Nanobody mutations against the bacterial toxin HigB-2

The target is HigB-2, with the sequence: MTREFIGLPEFLNRWYKAGLNDNDLCELELYLCKYPEKGVLIKGTDGLRKIRWKRESKGKSGGMRVLYVDFLYFEKIYLISVYTKSDKANISNREKKDIKKLIELLKNELERKRIK

The starting nanobody, numbered sequentially rather than by an antibody scheme, is: QVQLVESGGGLVQTGGSLRLSCAASGRTSNLKLIGWFRQAPGKEREFVSSIVYSDGDTFYANSVKGRFTISRDNAKNTVYLQMNSLKAEDTAVYYCAAIQRPKDTYGVYRRKVYWGQGTQVTVSS

In silico complex, binder last:
């Protein structure tokens, strides 16, 4: 089983600002490659998933909320954003609409490259 | 693409030892990390140990520190997990996994993740 992970700039910036490092990110990628469907689908977004994640190699830490999209057919996972519960409880309806548009653009670009 | 093959699993008594091997083959350039994970029946996969290829740094889950040692053969694309003082709680299917950074990154974060098919470790009392 394999996946290619593409990290968006917002995800990467928030990840490191939260004090997580590259090895923490490797652990997340390994987990999501095994369990790409574990995240809860966020309605109104056409594929955005949210998962609560804790790093195993350094013990328990405060919970992170990871937003990602799994394009199963293309074997790709896009890491969209990450936040803590103290940052926000849920993403807003405006954010959901913006992320839906982003997901549509990513899907269209993947389909265009496959055809060409 | 990279293929990972685990070996060395088996049945062992509590307090015993096993050495697992993870052999990487195929297009193995730019491997960043190889790690071990395990999954007991009905449970989620959990991290066991990893080694970073660039500097050899190693990491361990708290539950295995002091008992398990990860190492690699510098001449081969093979990573080992030496498991000592085995306990019943160590019974699981052990998977190796690898992370690779493709050379053709154009300022975009990209990583490929590969999994092996697993090897069974059973610790009996």
């Amino acid at each position: 089983m394999t996946r290619e992970f593409i990290g968006l700039p917002e995800f990467l910036n928030r990840w490191y600002k939260a004090g997580l490092n590259d090895n923490d990110l490797c652990e997340l990628e390994l987990y999501l490659c095994k369990y790409p469907e574990k995240g809860v689908l966020i309605k109104g977004t056409d594929g955005l998933r949210k998962i609560r994640w804790k790093r195993e190699s350094k013990g328990k830490s405060g919970g992170m909320r990871v937003l990602y999209v799994d394009f199963l057919y293309f074997e790709k996972i896009y890491l969209i954003s990450v936040y803590t519960k103290s940052d926000k409880a849920n993403i807003s309806n405006r954010e959901k609409k913006d992320i839906k548009k982003l997901i549509e653009l990513l899907k269209n670009e993947l389909e265009r490259k496959r055809i060409k | 693409q990279v293929q990972l093959v685990e070996s060395g699993g088996g049945l062992v008594q509590t307090g015993g030892s096993l050495r697992l091997s993870c052999a990487a083959s195929g297009r193995t350039s730019n491997l960043k990390l190889i790690g071990w994970f395990r999954q007991a029946p009905g449970k989620e996969r959990e991290f066991v140990s990893s080694i970073v290829y660039s500097d050899g740094d190693t990491f361990y889950a708290n539950s295995v520190k002091g008992r398990f040692t990860i190492s690699r053969d510098n001449a081969k694309n093979t990573v080992y997990l030496q498991m000592n003082s085995l306990k019943a709680e160590d019974t699981a299917v052990y998977y190796c996994a690898a992370i690779q950074r493709p050379k053709d990154t154009y300022g975009v974060y990209r990583r490929k993740v590969y999994w092996g098919q697993g090897t069974q470790v059973t610790v009996s009392s």

All structures here are computed, and every statement about binding is a prediction drawn from a modeled interface, not a measurement.

The first mutant, R101F/R111S, changes CDR3 and is predicted to diminish binding. In the starting design, the binder's Arg111 forms salt bridges with the target's Asp22 and Glu29, while its backbone hydrogen-bonds to that of the target's Phe5. The binder's Arg101 has no consistent contact. The mutant cannot be placed on the target with confidence, so its contacts are unknown. Serine is too short and too neutral to bridge those acidic side chains, which makes R111S the likelier cause, though this pair cannot separate the mutations. The starting design remains the baseline.

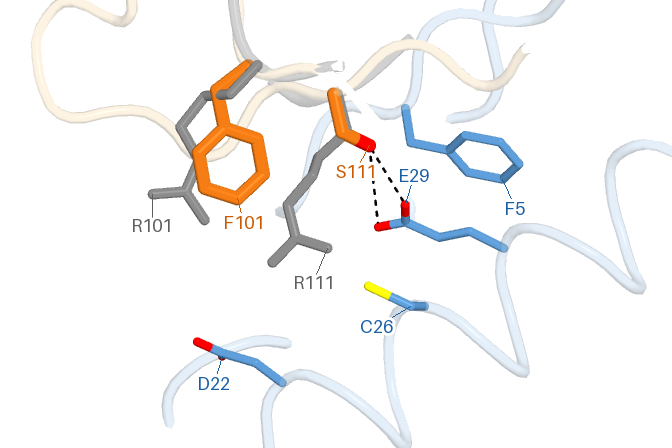
R101F/R111S near the target's Phe5, Asp22, Cys26 and Glu29, with old side chains in gray, new ones in orange and target residues in blue. Dashes in these pictures mark polar contacts in a single prediction; the text counts only contacts that most of the models share.

F59S, in CDR2, leaves predicted binding about the same. The binder's Phe59 rests against the target's Asn23, and the much smaller serine makes no lasting contact. An aromatic ring beside a polar amide may bury little hydrophobic surface, which would explain why it can be removed at no evident cost. The baseline keeps Phe59.

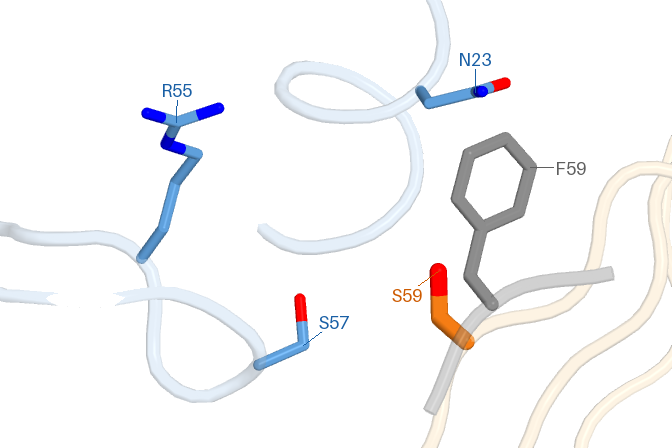
F59S with the target's Asn23, Arg55 and Ser57.

Y109L, in CDR3, is predicted to boost binding. The binder's Tyr109 lies against the target's Gly7, Leu12, Leu25 and Glu29 and hydrogen-bonds to Glu29. Leucine retains only the contact with Leu12 and a backbone hydrogen bond to Gly7. Its neighbors in the loop move in, with Val108 meeting the target's Pro9 and Arg110 meeting Ile6, and Arg110 no longer sits near the like charge of the target's Lys113. Farther away, the binder's Leu33 and Phe59 lose touch with the target's Cys26 and Asn23.

The contacts of the leucine alone do not explain the gain. One possibility is that removing the rigid ring lets the loop settle more comfortably along the target. Y109L is carried forward as the new baseline.

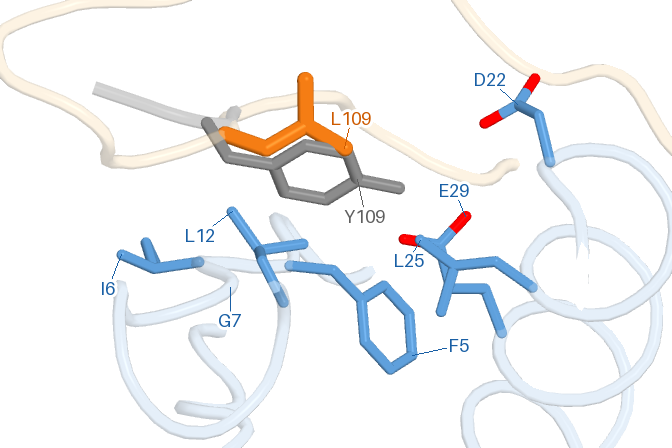
Y109L among the target's Phe5, Ile6, Gly7, Leu12, Asp22, Leu25 and Glu29.

The model predicts that I99V/V113T, both in CDR3, will diminish binding. Valine at 99 touches the same target residues as isoleucine, Cys26 and Leu30. The binder's Val113 sits among the target's Phe5, Glu29, Leu30 and Cys33, with its backbone hydrogen-bonded to Thr2 and Arg3. Threonine preserves those bonds and adds a hydrogen bond to the Arg3 backbone, but it loses the packing against Glu29 and Cys33. Small contacts shift elsewhere, including the loss of the one between the binder's Val108 and the target's Pro9.

A hydroxyl in this largely nonpolar site may cost more to strip of water than its new bond repays. The shorter side chain at 99 could also contribute. Neither mutation is kept.

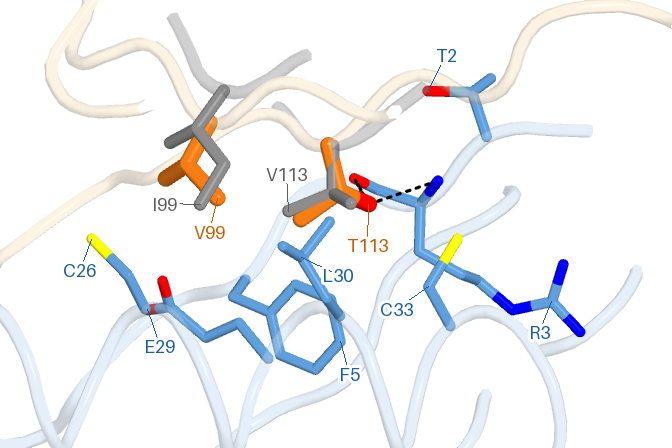
I99V/V113T with the target's Thr2, Arg3, Phe5, Cys26, Glu29, Leu30 and Cys33.

V108N/R110W is predicted to diminish binding sharply. In the baseline, these CDR3 residues lie along the target's N-terminal stretch, with Val108 against Pro9 and Arg110 both touching Ile6 and forming a salt bridge with Glu4. The mutant yields no reliable bound arrangement. Asparagine puts a polar group where a hydrophobic contact was, and tryptophan replaces a flexible cation with a large neutral ring, so either could be responsible. The baseline is unchanged.

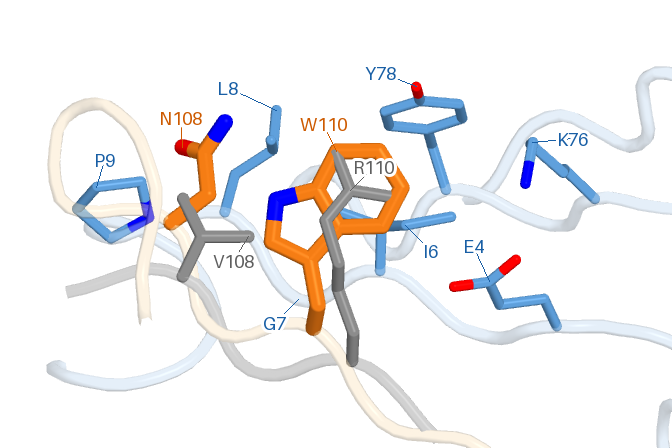
V108N/R110W near the target's Glu4, Ile6, Gly7, Leu8, Pro9, Lys76 and Tyr78.

R110Y on its own is also predicted to diminish binding by a wide margin. Again the model finds no convincing placement for the nanobody. The binder's Arg110 lies close to the target's Lys76, an apparently unfavorable pairing, yet removing its charge brings no benefit. Both aromatic replacements suggest that the salt bridge to the target's Glu4, or the flexibility of arginine, matters more than that repulsion. Arg110 stays.

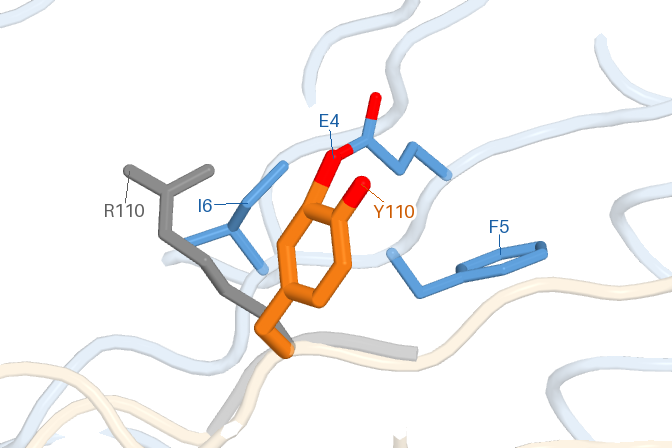
R110Y beside the target's Glu4, Phe5 and Ile6.

With R111F/V113A, the prediction is again for greatly diminished binding. Phenylalanine cannot reproduce the salt bridges from the binder's Arg111 to the target's Asp22 and Glu29. Alanine offers less surface than Val113 to the patch around the target's Phe5, Leu30 and Cys33. The modeled complex is too uncertain to show new contacts, and the pair does not reveal how the cost is divided. The baseline still carries only Y109L.

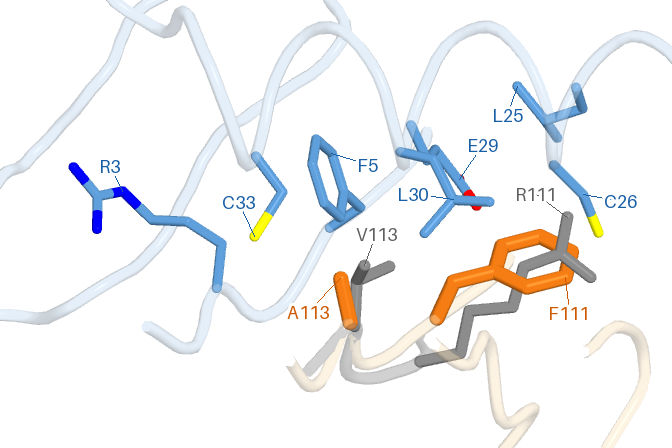
R111F/V113A with the target's Arg3, Phe5, Leu25, Cys26, Glu29, Leu30 and Cys33.

Another CDR3 mutant, P102L/Y114F, is predicted to boost binding. The binder's Pro102 has no regular partner, whereas leucine reaches the target's Glu4. At 114, tyrosine rests on the target's Thr2, and phenylalanine only grazes Met1 and Thr2. The binder's Leu33 and Phe59 regain their contacts with the target's Cys26 and Asn23, while Val108, Arg110 and Arg111 lose packing against the target's Pro9, Ile6 and Glu29, respectively.

Leucine may help by covering the nonpolar stem of Glu4, or the loop may benefit from losing the backbone constraint of proline. The contacts are mixed, however, and neither mutation can be credited alone. Both join the baseline.

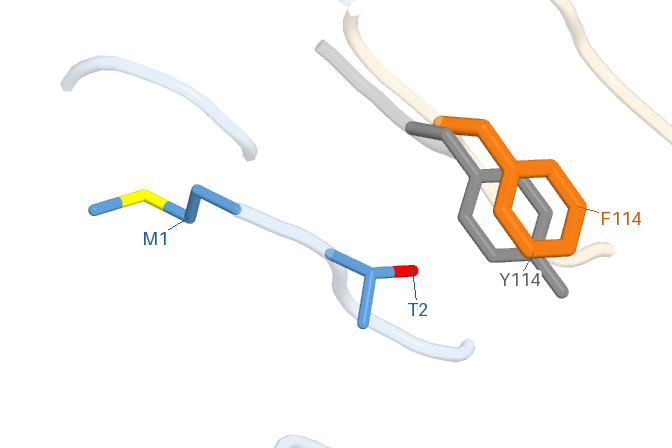
Y114F, from the P102L/Y114F mutant, beside the target's Met1 and Thr2.

V52Y/L109R, which pairs a CDR2 mutation with one in CDR3, is predicted to boost binding further. The binder's Val52 only brushes the target's Asn23, but the longer tyrosine both lies against it and hydrogen-bonds to it. Arginine at 109 keeps leucine's backbone bond to the target's Gly7 and its contact with Leu12, then adds a hydrogen bond to Tyr16 and a salt bridge with Asp22. Nearby, the binder's Phe114 settles onto the target's Thr2, and Trp115 gains a backbone bond to Met1 and a contact with Cys33.

Arginine seems well matched to this site, since its aliphatic stem can do the work of leucine while its charged tip reaches polar groups beyond. Tyr52 also makes plausible new interactions, so the gain belongs to the pair. This mutant becomes the baseline.

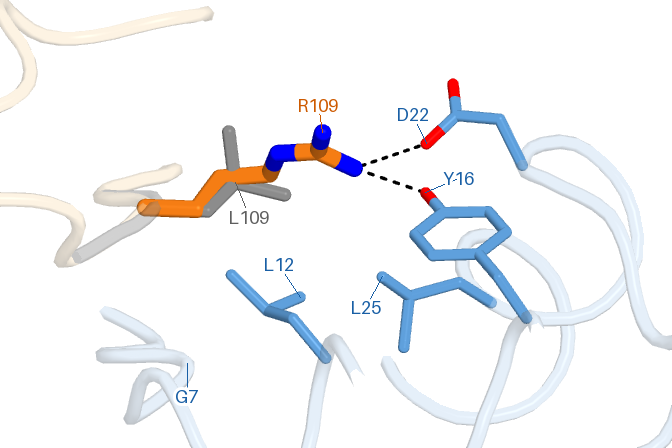
L109R, from the V52Y/L109R mutant, with the target's Gly7, Leu12, Tyr16, Asp22 and Leu25.

Predicted binding is essentially unchanged by S54K/V113A. Position 54, in CDR2, stays clear of the target as either serine or lysine. Alanine at 113 keeps the backbone bonds to the target's Thr2 and Arg3 and still touches Phe5 and Cys33. It loses Glu29 and Leu30, although the binder's Ala97 now meets Leu30. Position 113 therefore appears to tolerate a smaller nonpolar side chain in this background, which points to R111F as the likelier problem in R111F/V113A. The baseline retains Ser54 and Val113.

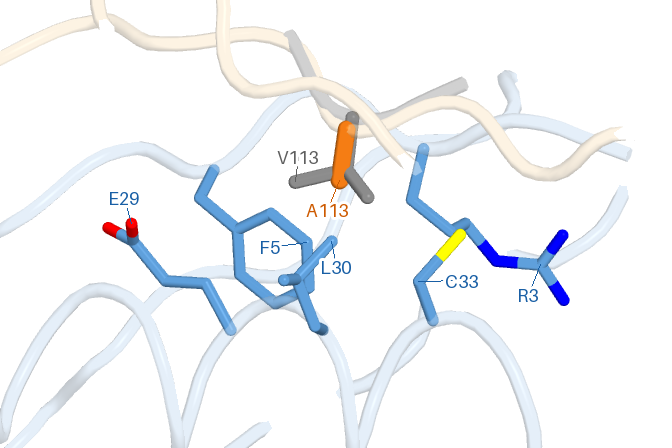
V113A, from the S54K/V113A mutant, with the target's Arg3, Phe5, Glu29, Leu30 and Cys33.

D57E/R111S is predicted to diminish binding substantially. In CDR2, glutamate at 57 reaches far enough to hydrogen-bond to the target's Asn23, where aspartate has no stable contact. Serine at 111 keeps the backbone bond to the target's Phe5 but trades the salt bridges with Asp22 and Glu29 for a hydrogen bond to Glu29. The binder's Arg101 moves in to pair with both acids, while Lys32 loses the target's Asp22 and Cys26, and Glu44 loses its bond to the target's Tyr31. Apparently a charge supplied from another position does not make up for Arg111. The baseline stands.

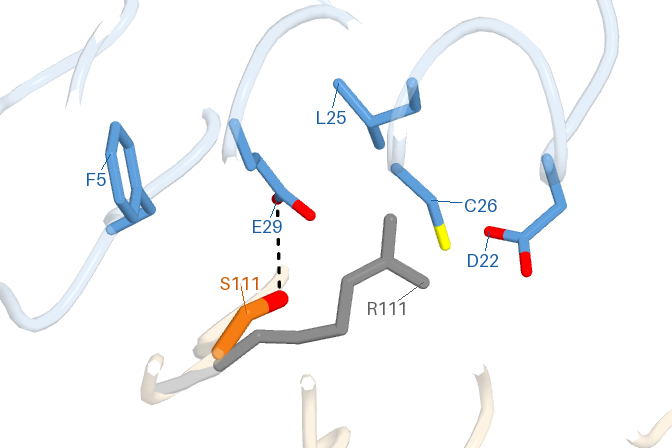
R111S, from the D57E/R111S mutant, near the target's Phe5, Asp22, Leu25, Cys26 and Glu29.

For R111S/V113A, the predicted effect is diminished binding. The binder's Ser111 again offers a hydrogen bond to the target's Glu29 in place of the salt bridges, and the packing of Ala113 shrinks to the target's Cys33. The backbone bonds at both positions survive, but the binder's Glu44 and Tyr52 lose their hydrogen bonds to the target's Tyr31 and Asn23. Backbone pairing seems able to hold the loop in register without replacing what the side chains provide. These mutations are not carried forward.

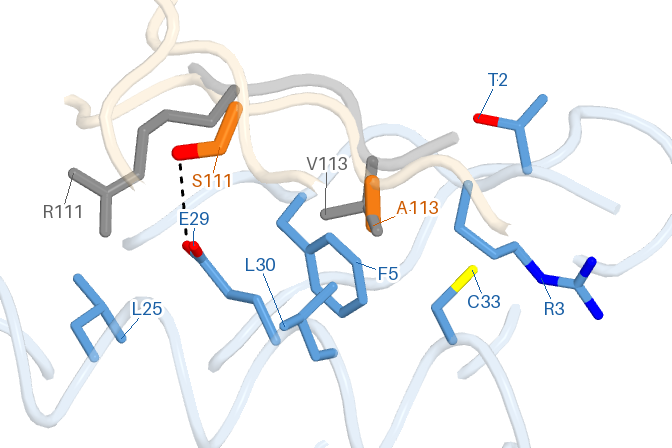
R111S/V113A with the target's Thr2, Arg3, Phe5, Leu25, Glu29, Leu30 and Cys33.

Made alone, R111S is predicted to diminish binding severely. Serine keeps the backbone bond to the target's Phe5 and hydrogen-bonds to Glu29, but the salt bridges are gone. The binder's Lys32 also lets go of the target's Asp22 and Cys26, and Glu44 loses its bond to Tyr31, while Tyr52 gains one to the target's Asn23 backbone. This isolates position 111 and suggests that arginine both satisfies the acidic patch and steadies the surrounding interface. The milder loss with R111S/V113A is not clearly explained, although Lys32 keeps its salt bridge there. Arg111 remains in the baseline.

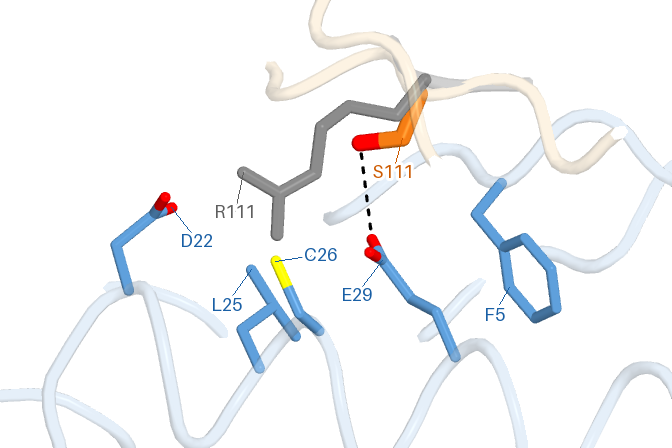
R111S alone, with the target's Phe5, Asp22, Leu25, Cys26 and Glu29.

K32R, in CDR1, is predicted to diminish binding. Arginine preserves the salt bridge with the target's Asp22 but loses lysine's contact with Cys26. In the framework, the binder's Glu44 loses both its hydrogen bond to the target's Tyr31 and its salt bridge with Lys38. New contacts appear from the binder's Leu33, Arg45 and Asp55 to the target's Leu30, Lys34 and Asn23, respectively, but evidently do not compensate. The broader guanidinium group may shift the nanobody along the target's helix, so conserving charge is not enough here. The baseline keeps Lys32.

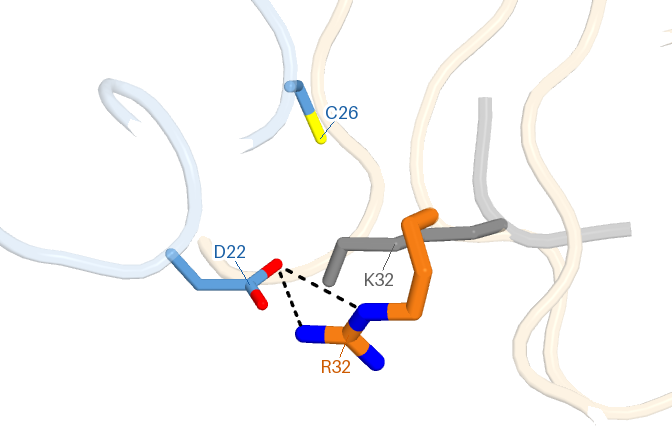
K32R beside the target's Asp22 and Cys26.

The CDR3 mutant L102R/Y106E makes no appreciable difference to predicted binding. The binder's Leu102 lies against the target's Glu4, whereas arginine only skims it and forms no salt bridge despite the opposite charge. Tyr106 has a marginal contact with the target's Pro9, and glutamate has no persistent one. The hydrogen bond from the binder's Glu44 to the target's Tyr31 also disappears. Both positions seem peripheral, and the baseline is retained.

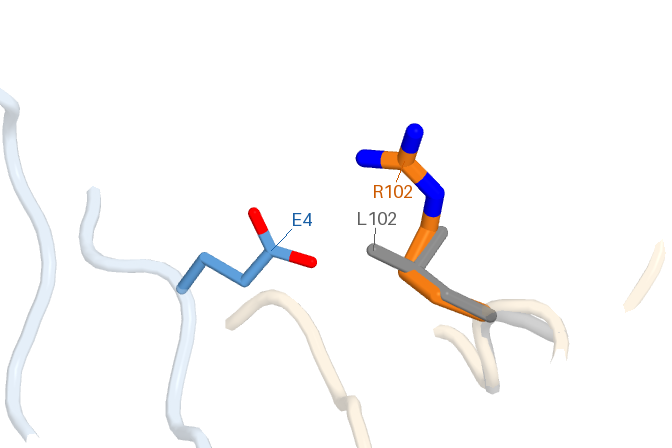
L102R, from the L102R/Y106E mutant, beside the target's Glu4.

The best design overall differs from the start by V52Y/P102L/Y109R/Y114F. It is predicted to bind much more strongly than the starting nanobody, though confidence in its modeled interface is only moderate. Its sequence is: QVQLVESGGGLVQTGGSLRLSCAASGRTSNLKLIGWFRQAPGKEREFVSSIYYSDGDTFYANSVKGRFTISRDNAKNTVYLQMNSLKAEDTAVYYCAAIQRLKDTYGVRRRKVFWGQGTQVTVSS

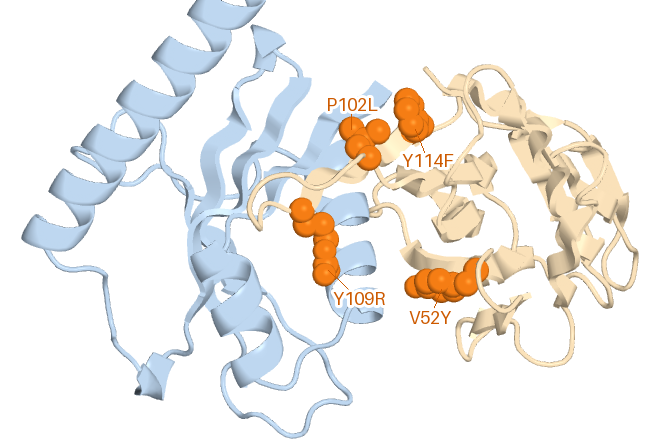
The final complex, with the target in pale blue, the binder in pale orange and the side chains that differ from the start as orange spheres.

The predictions favor a binder whose CDR3 pairs its backbone with the target's N-terminal strand, from Met1 to Gly7, and presents positive side chains to the acids on either side. The clearest preferences are for arginine at 111, facing the target's Asp22 and Glu29, and at 110, facing Glu4. At 109, leucine is favored over tyrosine, and arginine, which spans the target's Leu12, Tyr16 and Asp22, does better still when accompanied by Tyr52 against the target's Asn23. Lysine is preferred to arginine at 32.

The nonpolar surface formed by the target's Phe5, Cys26, Leu30 and Cys33 is covered by the binder's Leu33, Phe37, Ile99, Val113 and Trp115, and a small hydrophobic residue appears to suit 113. The framework's Glu44 and Arg45 extend the interface to the target's Tyr31, Lys34, Tyr35 and Lys38. Leu102 and Phe114 are supported only as a pair, and positions 54, 59, 102 and 106 appear to leave room for variation. The predictions argue against aromatic residues at 110, against giving up the arginine at 111 and, less firmly, against a polar side chain at 113.